Student: What surface of the target does this binder cover?

Tutor: A patch of helix, strand and loop on the probable 6-carboxy-5,6,7,8-tetrahydropterin synthase of Halobacterium salinarum, where hydrophobic side chains mix with histidines and charged groups. All structures and outcomes here are predicted, not measured.

Student: The target sequence is: MRSAQSKRSQSTATGERTLHIGRDRPIRISAGHRLQHHDGKCSRPHGHNYEISVEITGQLTDEGWVVDKGTVTAVVSDWDHRFLLEDGDPLVDAFREAGDGDAVVVLEQPPTAEVMGVVLERKLHDALPETVSAVSVTVAETPALTAGPN

The starting minibinder, of 90 residues, is: SRYRKILQAFTTNQLEVVRGWFAILVVFRQEDKESKQAELANLDGGDSARREELKAMIPFYAEKKEANKELVKTLDEILEERRKAAEANS

Computed backbone of the complex, before any changes:
């Protein structure tokens, strides 16, 4: 039985546009991660190629665009070739002591694809102009990569 | 070396994980170097500041790759020593 009132979401403000970046040709990054919470059965690091798409809603600027796509790509690609580790993971100190702190991104939550999306949405909101009202990031994992010999 | 002493504080399982991550990082450093070499090769005239940045980035990634390879070798040495010690005590 339907409720007495139909459910309606708040629509975007009048005059806003929604852009999709990476729907046909996703933004691709390669990043490593591990879930800190493991019982000793996970002995190998994981890396993925991630395919990332972004949906941005906002007002047109005076120049007739919603967002600079280069800014979006740059924010997302900052994680390319980085290792995503949860705060408190002892591997963070291992990378820093090796002089490879530049390769680590520390997250407050386990670095799942879902957490990556939430964090990237926040980073994009911070980097984009106030005319942007909504950012949605979709992160898809592709088959894992494993370190080759060297 | 100083890194060897730091690494000895980790469990064997932790060292295997660390070794795997640094092995991946060797690959990433090579790919970053190649990416910057390609960008430099395709850079048209006019942006000398970017050209100088790329010229500095390329040897940086090459040096990091070599340092990471040495760390992997150190980790492999420690792991082998621990494997031998475990066999002697079995």
């Amino acid at each position: 039985m339907r409720s007495a009132q139909s459910k309606r979401s708040q629509s975007t403000a009048t005059g806003e546009r929604t852009l999709h970046i990476g729907r046909d040709r996703p933004i691709r990054i390669s990043a490593g991660h591990r879930l800190q919470h493991h019982d000793g059965k996970c002995s190998r690091p994981h890396g993925h190629n991630y395919e990332i798409s972004v949906e941005i809603t906002g007002q047109l600027t005076d120049e007739g665009w919603v967002v600079d796509k280069g800014t979006v790509t740059a924010v997302v690609s900052d994680w390319d070739h980085r290792f995503l580790l949860e705060d408190g993971d002892p591997l963070v100190d291992a990378f820093r002591e090796a002089g490879d702190g530049d390769a680590v991104v520390v997250l407050e939550q386990p670095p799942t694809a879902e957490v990556m999306g939430v964090v990237l949405e926040r980073k994009l909101h911070d980097a984009l102009p106030e005319t942007v009202s909504a950012v949605s990031v979709t992160v898809a994992e592709t088959p894992a990569l494993t370190a080759g010999p060297n | 070396s100083r890194y060897r002493k730091i690494l000895q504080a980790f469990t064997t399982n932790q060292l295997e994980v660390v070794r795997g991550w640094f092995a991946i990082l060797v690959v990433f450093r090579q790919e970053d170097k190649e990416s910057k070499q390609a960008e430099l090769a395709n850079l048209d005239g006019g942006d000398s500041a970017r050209r100088e940045e790329l010229k500095a980035m390329i040897p940086f990634y090459a040096e990091k790759k070599e340092a990471n390879k040495e760390l992997v070798k150190t980790l492999d040495e420690i792991l082998e020593e621990r494997r031998k010690a475990a066999e002697a005590n079995s």

How do they meet?

Tutor: Binder helix 2 lays W21, F22, I24, L25 and F28 across a surface that includes target F83, L91 and F95. Helix 1 rests against target E97 and A98, while helix 3 reaches target G99 and D100.

Student: Each step modifies the best design so far. What does I24Q do?

Tutor: Predicted binding is essentially unchanged, so I24 stays. Glutamine keeps isoleucine's contact with target F83 but loses A147, suggesting that this position tolerates a polar tip.

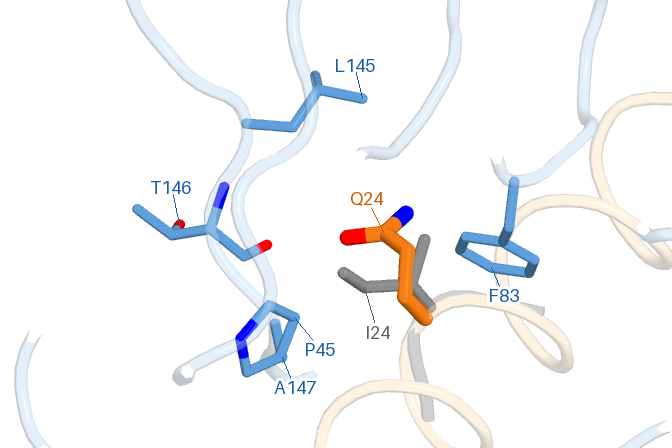
I24Q near target P45, F83 and A147, with the old side chain gray, the new one orange and target residues blue. Only one of the repeated predictions is pictured each time, with dashes for its possible hydrogen bonds; only those that persist from model to model count as bonds in the text.

Student: And V27H+K64S?

Tutor: The pair is predicted to bind far worse. Binder V27 has no steady partner, whereas K64 in helix 3 hydrogen-bonds to the backbone of target G99. Serine may be too short for that, but the variant cannot be placed reliably, and either substitution could be responsible.

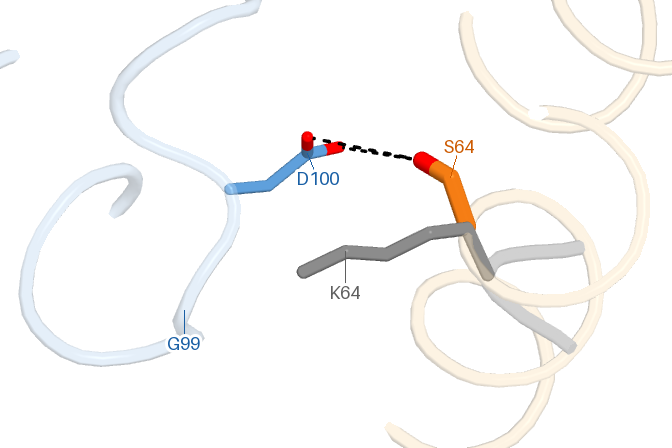
K64S beside target G99 and D100.

Student: What about Q14N, in helix 2?

Tutor: Predicted binding stays about level, and the substitution is not kept. Neither amide makes a lasting contact with the target here.

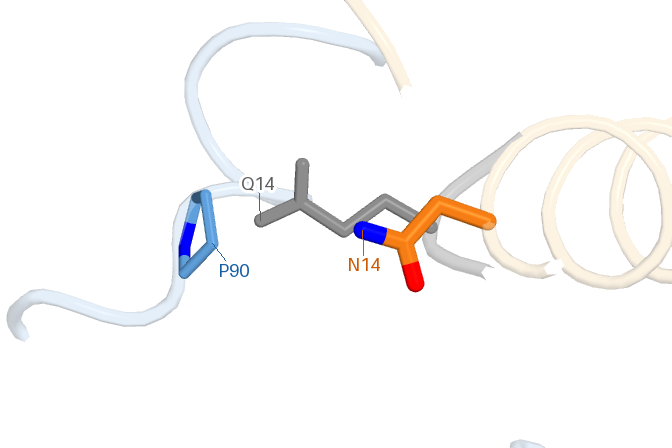
Q14N near target P90.

Student: How does W21M+K64R fare?

Tutor: The modelled interaction is about as strong as before, so the start stands. In a shifted pose, methionine retains target R34, F83, L91 and F95 from tryptophan's wider footprint. Arginine trades the bond to target G99 for a salt bridge with D100, so gains and losses may cancel.

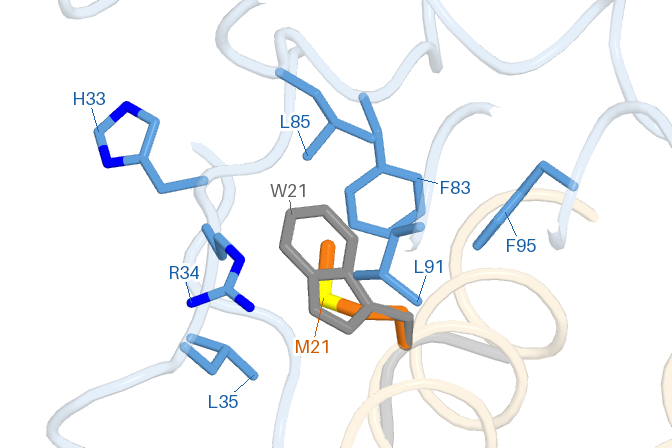
W21M among target R34, F83, L91 and F95, with the old binder overlaid on the new pose.

Student: What happens with F28M+R29Y?

Tutor: Predicted binding is reduced. The pose moves, and binder position 28 leaves target F83 while gaining A31, G47 and L145. Tyrosine touches target H81 in place of arginine's salt bridges to D100 and D102. Losing either the ring or the charge could matter.

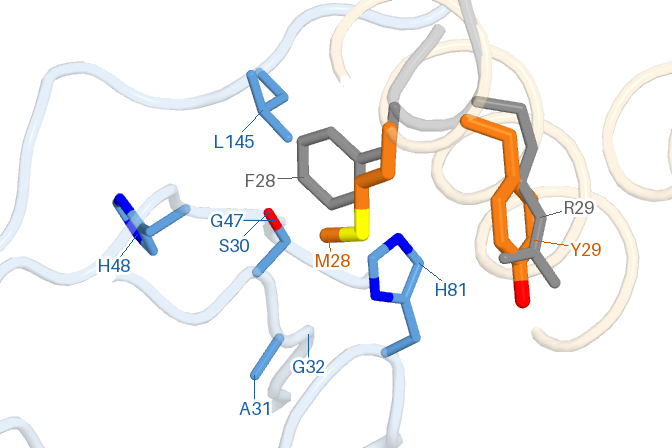
F28M+R29Y near target S30, H81 and L145, with the old binder overlaid on the new pose.

Student: And G20I+K64T?

Tutor: The modelled interaction gets much weaker, with no dependable arrangement. Binder G20 just grazes target P45 and A147, so isoleucine might crowd them, while threonine might fall short of target G99.

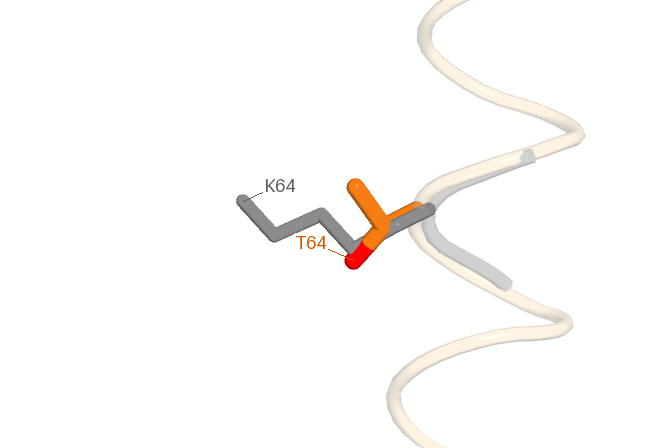
K64T, with the old binder overlaid on the new pose and no target residue close enough to draw.

Student: What does N13L+R19T do in helix 2?

Tutor: It is predicted to diminish binding. Leucine meets target R44 where asparagine only brushes C42, and position 19 has no steady partner either way. Binder W21 gains target H46 and a backbone bond to P45 but loses R34 and L91, perhaps a poor exchange.

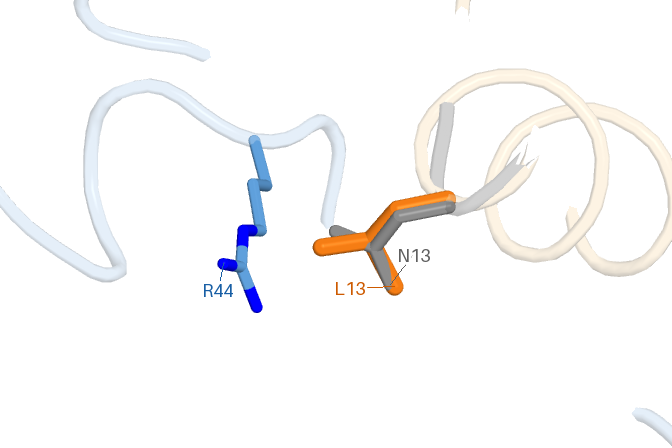
N13L beside target R44, with the old binder overlaid on the new pose.

Student: How about Y3R+N68R?

Tutor: Predicted binding is weaker. Binder Y3 lies against target E97 and A98, and N68 hydrogen-bonds to target D100. Arginines might seem suited to these acidic neighbours, but the variant's placement is too uncertain to explain the result.

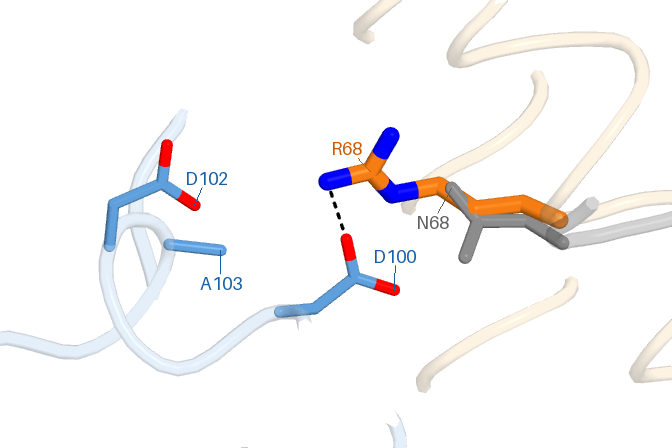
N68R near target D100, D102 and A103.

Student: And D32S+K64S?

Tutor: Predicted binding is sharply reduced, and no trustworthy pose emerges. Binder D32 hydrogen-bonds to target H81, as K64 does to target G99. The shorter serines plausibly miss those partners, though their effects cannot be separated.

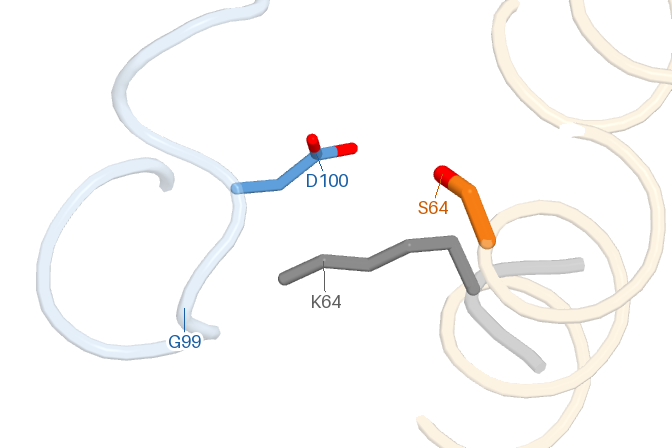
K64S with target G99 and D100.

Student: What comes of L25Q+F28M?

Tutor: This variant is predicted to bind much worse. Binder L25 nestles against target F83, F95, D100 and A103, and binder F28 against target S30, H81 and F83. The new contacts are uncertain, but putting an amide on a largely hydrophobic patch while removing a nearby ring is probably costly.

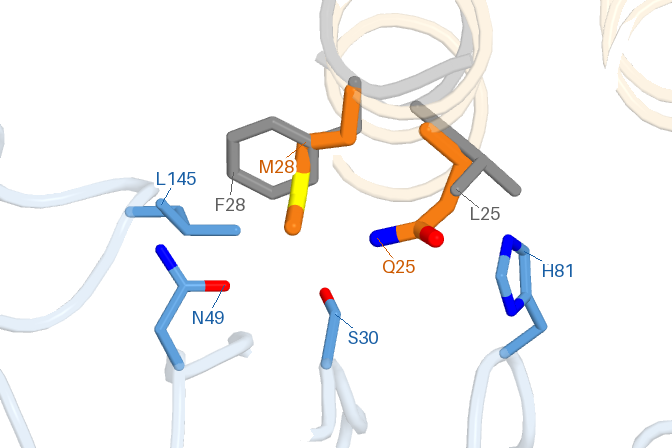
L25Q+F28M near target S30, H81 and L145, with the old binder overlaid on the new pose.

Student: What about Y3L?

Tutor: Predicted binding is improved, making this the best design so far. Leucine touches target E97 and A98 just as tyrosine does, and binder I6 gains target A94. A smaller nonpolar side chain may let helix 1 settle more snugly.

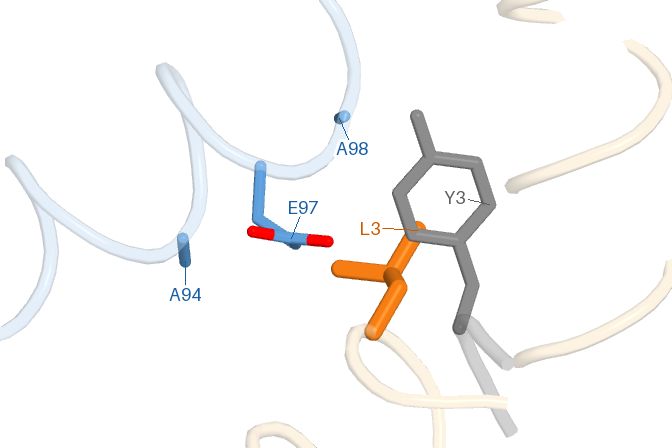
Y3L against target A94, E97 and A98, with the old binder overlaid on the new pose.

Student: With L3 in place, what does W21M+I24Q do?

Tutor: It is predicted to boost binding greatly, and both substitutions are kept. Methionine holds target R34, P45, F83, L85, L91 and F95, giving up H33, while glutamine preserves the F83 contact. Binder Q14 and V17 gain target L91, and binder F10 gains target A94. A flexible methionine may help its neighbours seat, but each substitution appears in an earlier neutral step, so the credit belongs to the pair in this setting.

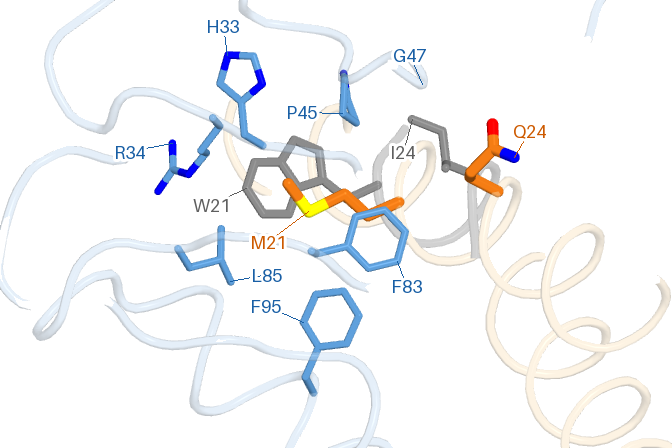
W21M+I24Q among target R34, P45, F83, L85 and F95.

Student: And M21F?

Tutor: The modelled interaction gets weaker. Phenylalanine keeps methionine's partners and adds target H33, yet binder F10 and Q14 lose target L91. The rigid ring may fit locally at its neighbours' expense.

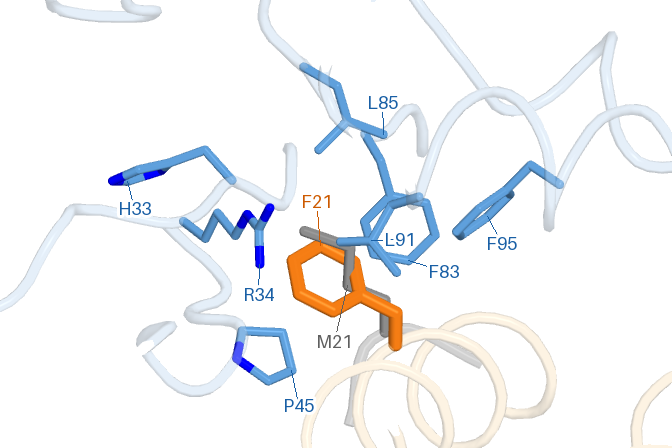
M21F among target H33, F83, L91 and F95.

Student: How does I6E+F28V turn out?

Tutor: Predicted binding is far weaker, with no clear placement. Binder I6 rests on target E97, which could repel a glutamate, and valine probably cannot span target S30, H81 and F83 as phenylalanine does. Either could account for the loss.

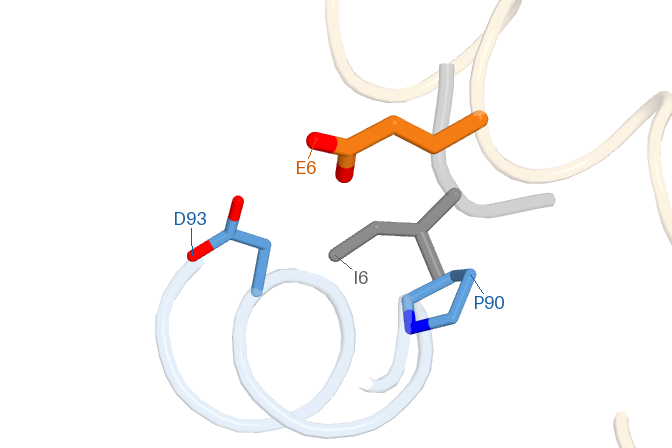
I6E near target P90 and D93, with the old binder overlaid on the new pose.

Student: What about R29H alone?

Tutor: It is predicted to diminish binding severely. Arginine's salt bridges to target D100 and D102 vanish, and histidine finds no stable partner. This single substitution suggests that the acidic pair needs a long, positively charged side chain.

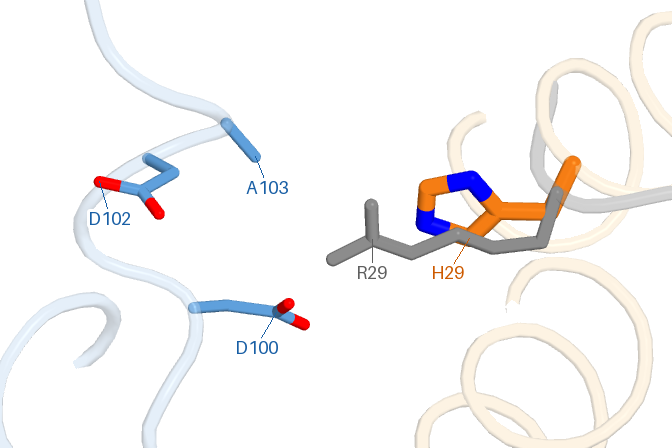
R29H beside target D100, D102 and A103.

Student: And M21F+K64N?

Tutor: Predicted binding is slightly reduced. Phenylalanine again adds target H33 while binder F10 and Q14 lose target L91. Asparagine replaces lysine's links to target G99 and D100 with a hydrogen bond to D100. The drop is milder than with M21F alone, so lysine itself seems dispensable here.

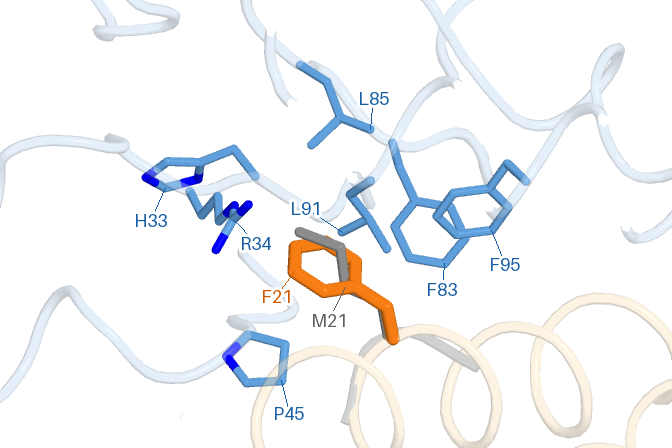
M21F with target H33, R34, F83 and L91.

Student: What does M21I do?

Tutor: The design is predicted to bind far worse. The pose shifts, and isoleucine reaches only target G47 and F83 in place of methionine's broad patch. Its shorter, branched shape probably fits badly despite being hydrophobic.

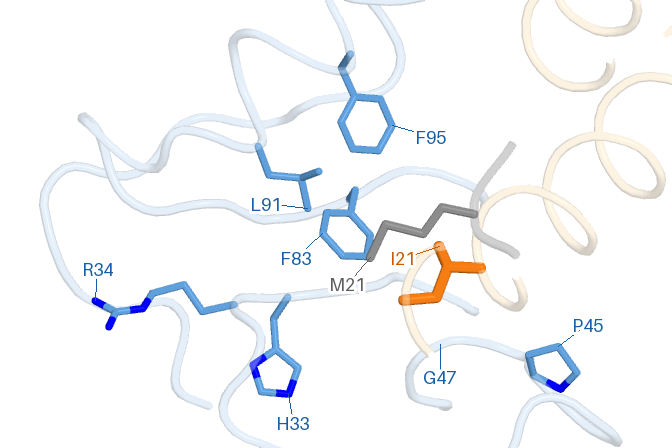
M21I near target G47, F83, L91 and F95.

Student: How about Q14N+V18A?

Tutor: Predicted binding is slightly stronger, and both are carried forward. Asparagine keeps glutamine's contact with target L91 and adds a hydrogen bond to R34, while alanine only skims L91, which valine presses against. Binder V17 also gains target R34. That closer engagement may help, but neither substitution is isolated in this setting.

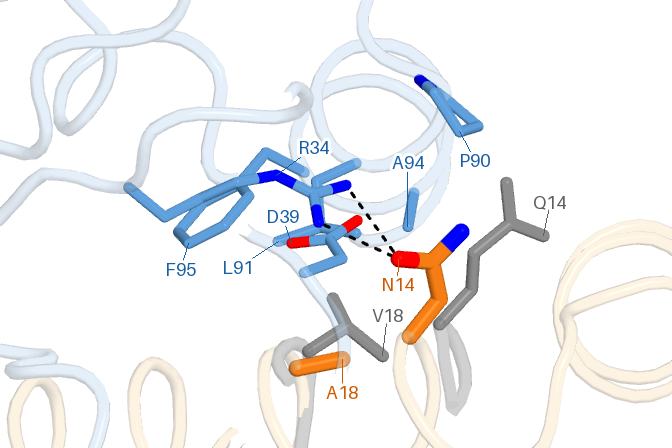
Q14N+V18A near target R34, P90 and L91.

Student: And Q24M+F28W?

Tutor: Predicted binding is about the same, so neither is adopted. Methionine adds target A147 to the F83 contact, and tryptophan adds target A31 and R82 to phenylalanine's partners. Binder V17 loses target R34 and binder M21 loses target L85, which may offset the wider coverage.

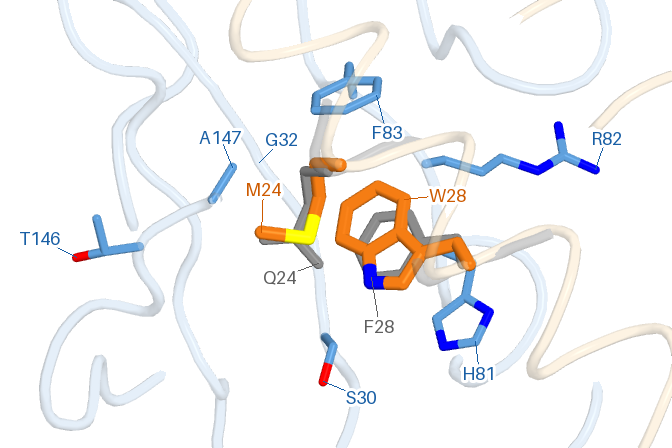
Q24M+F28W near target S30, H81, R82, F83 and A147.

Student: Which design is best overall?

Tutor: The one carrying Y3L+Q14N+V18A+W21M+I24Q, which is predicted to bind far better than the start, with a confidently modelled interface.

Its sequence is: SRLRKILQAFTTNNLEVARGMFAQLVVFRQEDKESKQAELANLDGGDSARREELKAMIPFYAEKKEANKELVKTLDEILEERRKAAEANS

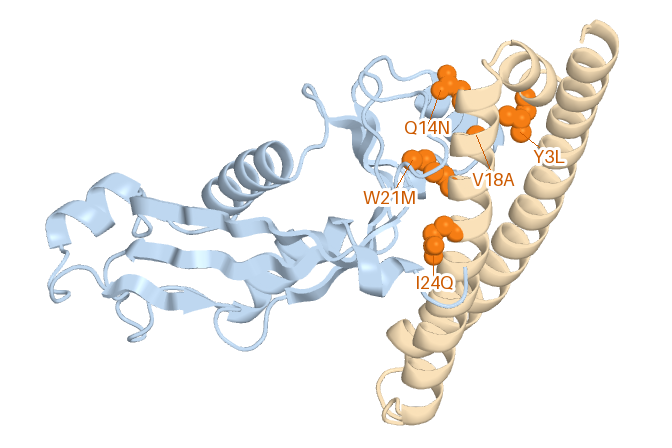
The final complex, with the target pale blue, the binder pale orange and side chains that differ from the start as orange spheres.

Student: What does this target want from a binder?

Tutor: The predictions favor a hydrophobic face on helix 2, with flexible M21 against target F83, L85, L91 and F95, supported by binder F22, L25 and an aromatic residue at 28. Position 24 accepts glutamine or a nonpolar chain. Nonpolar binder L3, I6 and F10 cover the target helix from P90 to A98, and binder N14 with A18 brings a small predicted gain near target R34 and L91.

Around that core, they favor binder R29 facing target D100 and D102, binder E31 and D32 bonding to target H81, and hydrogen-bond donors at 64 and 68 that reach target G99 or D100. They argue directly against isoleucine or phenylalanine at 21 and histidine at 29. On the less certain evidence of paired substitutions, they also disfavor serine or threonine at 64, polar residues at 6 or 25, and losing the ring at 28.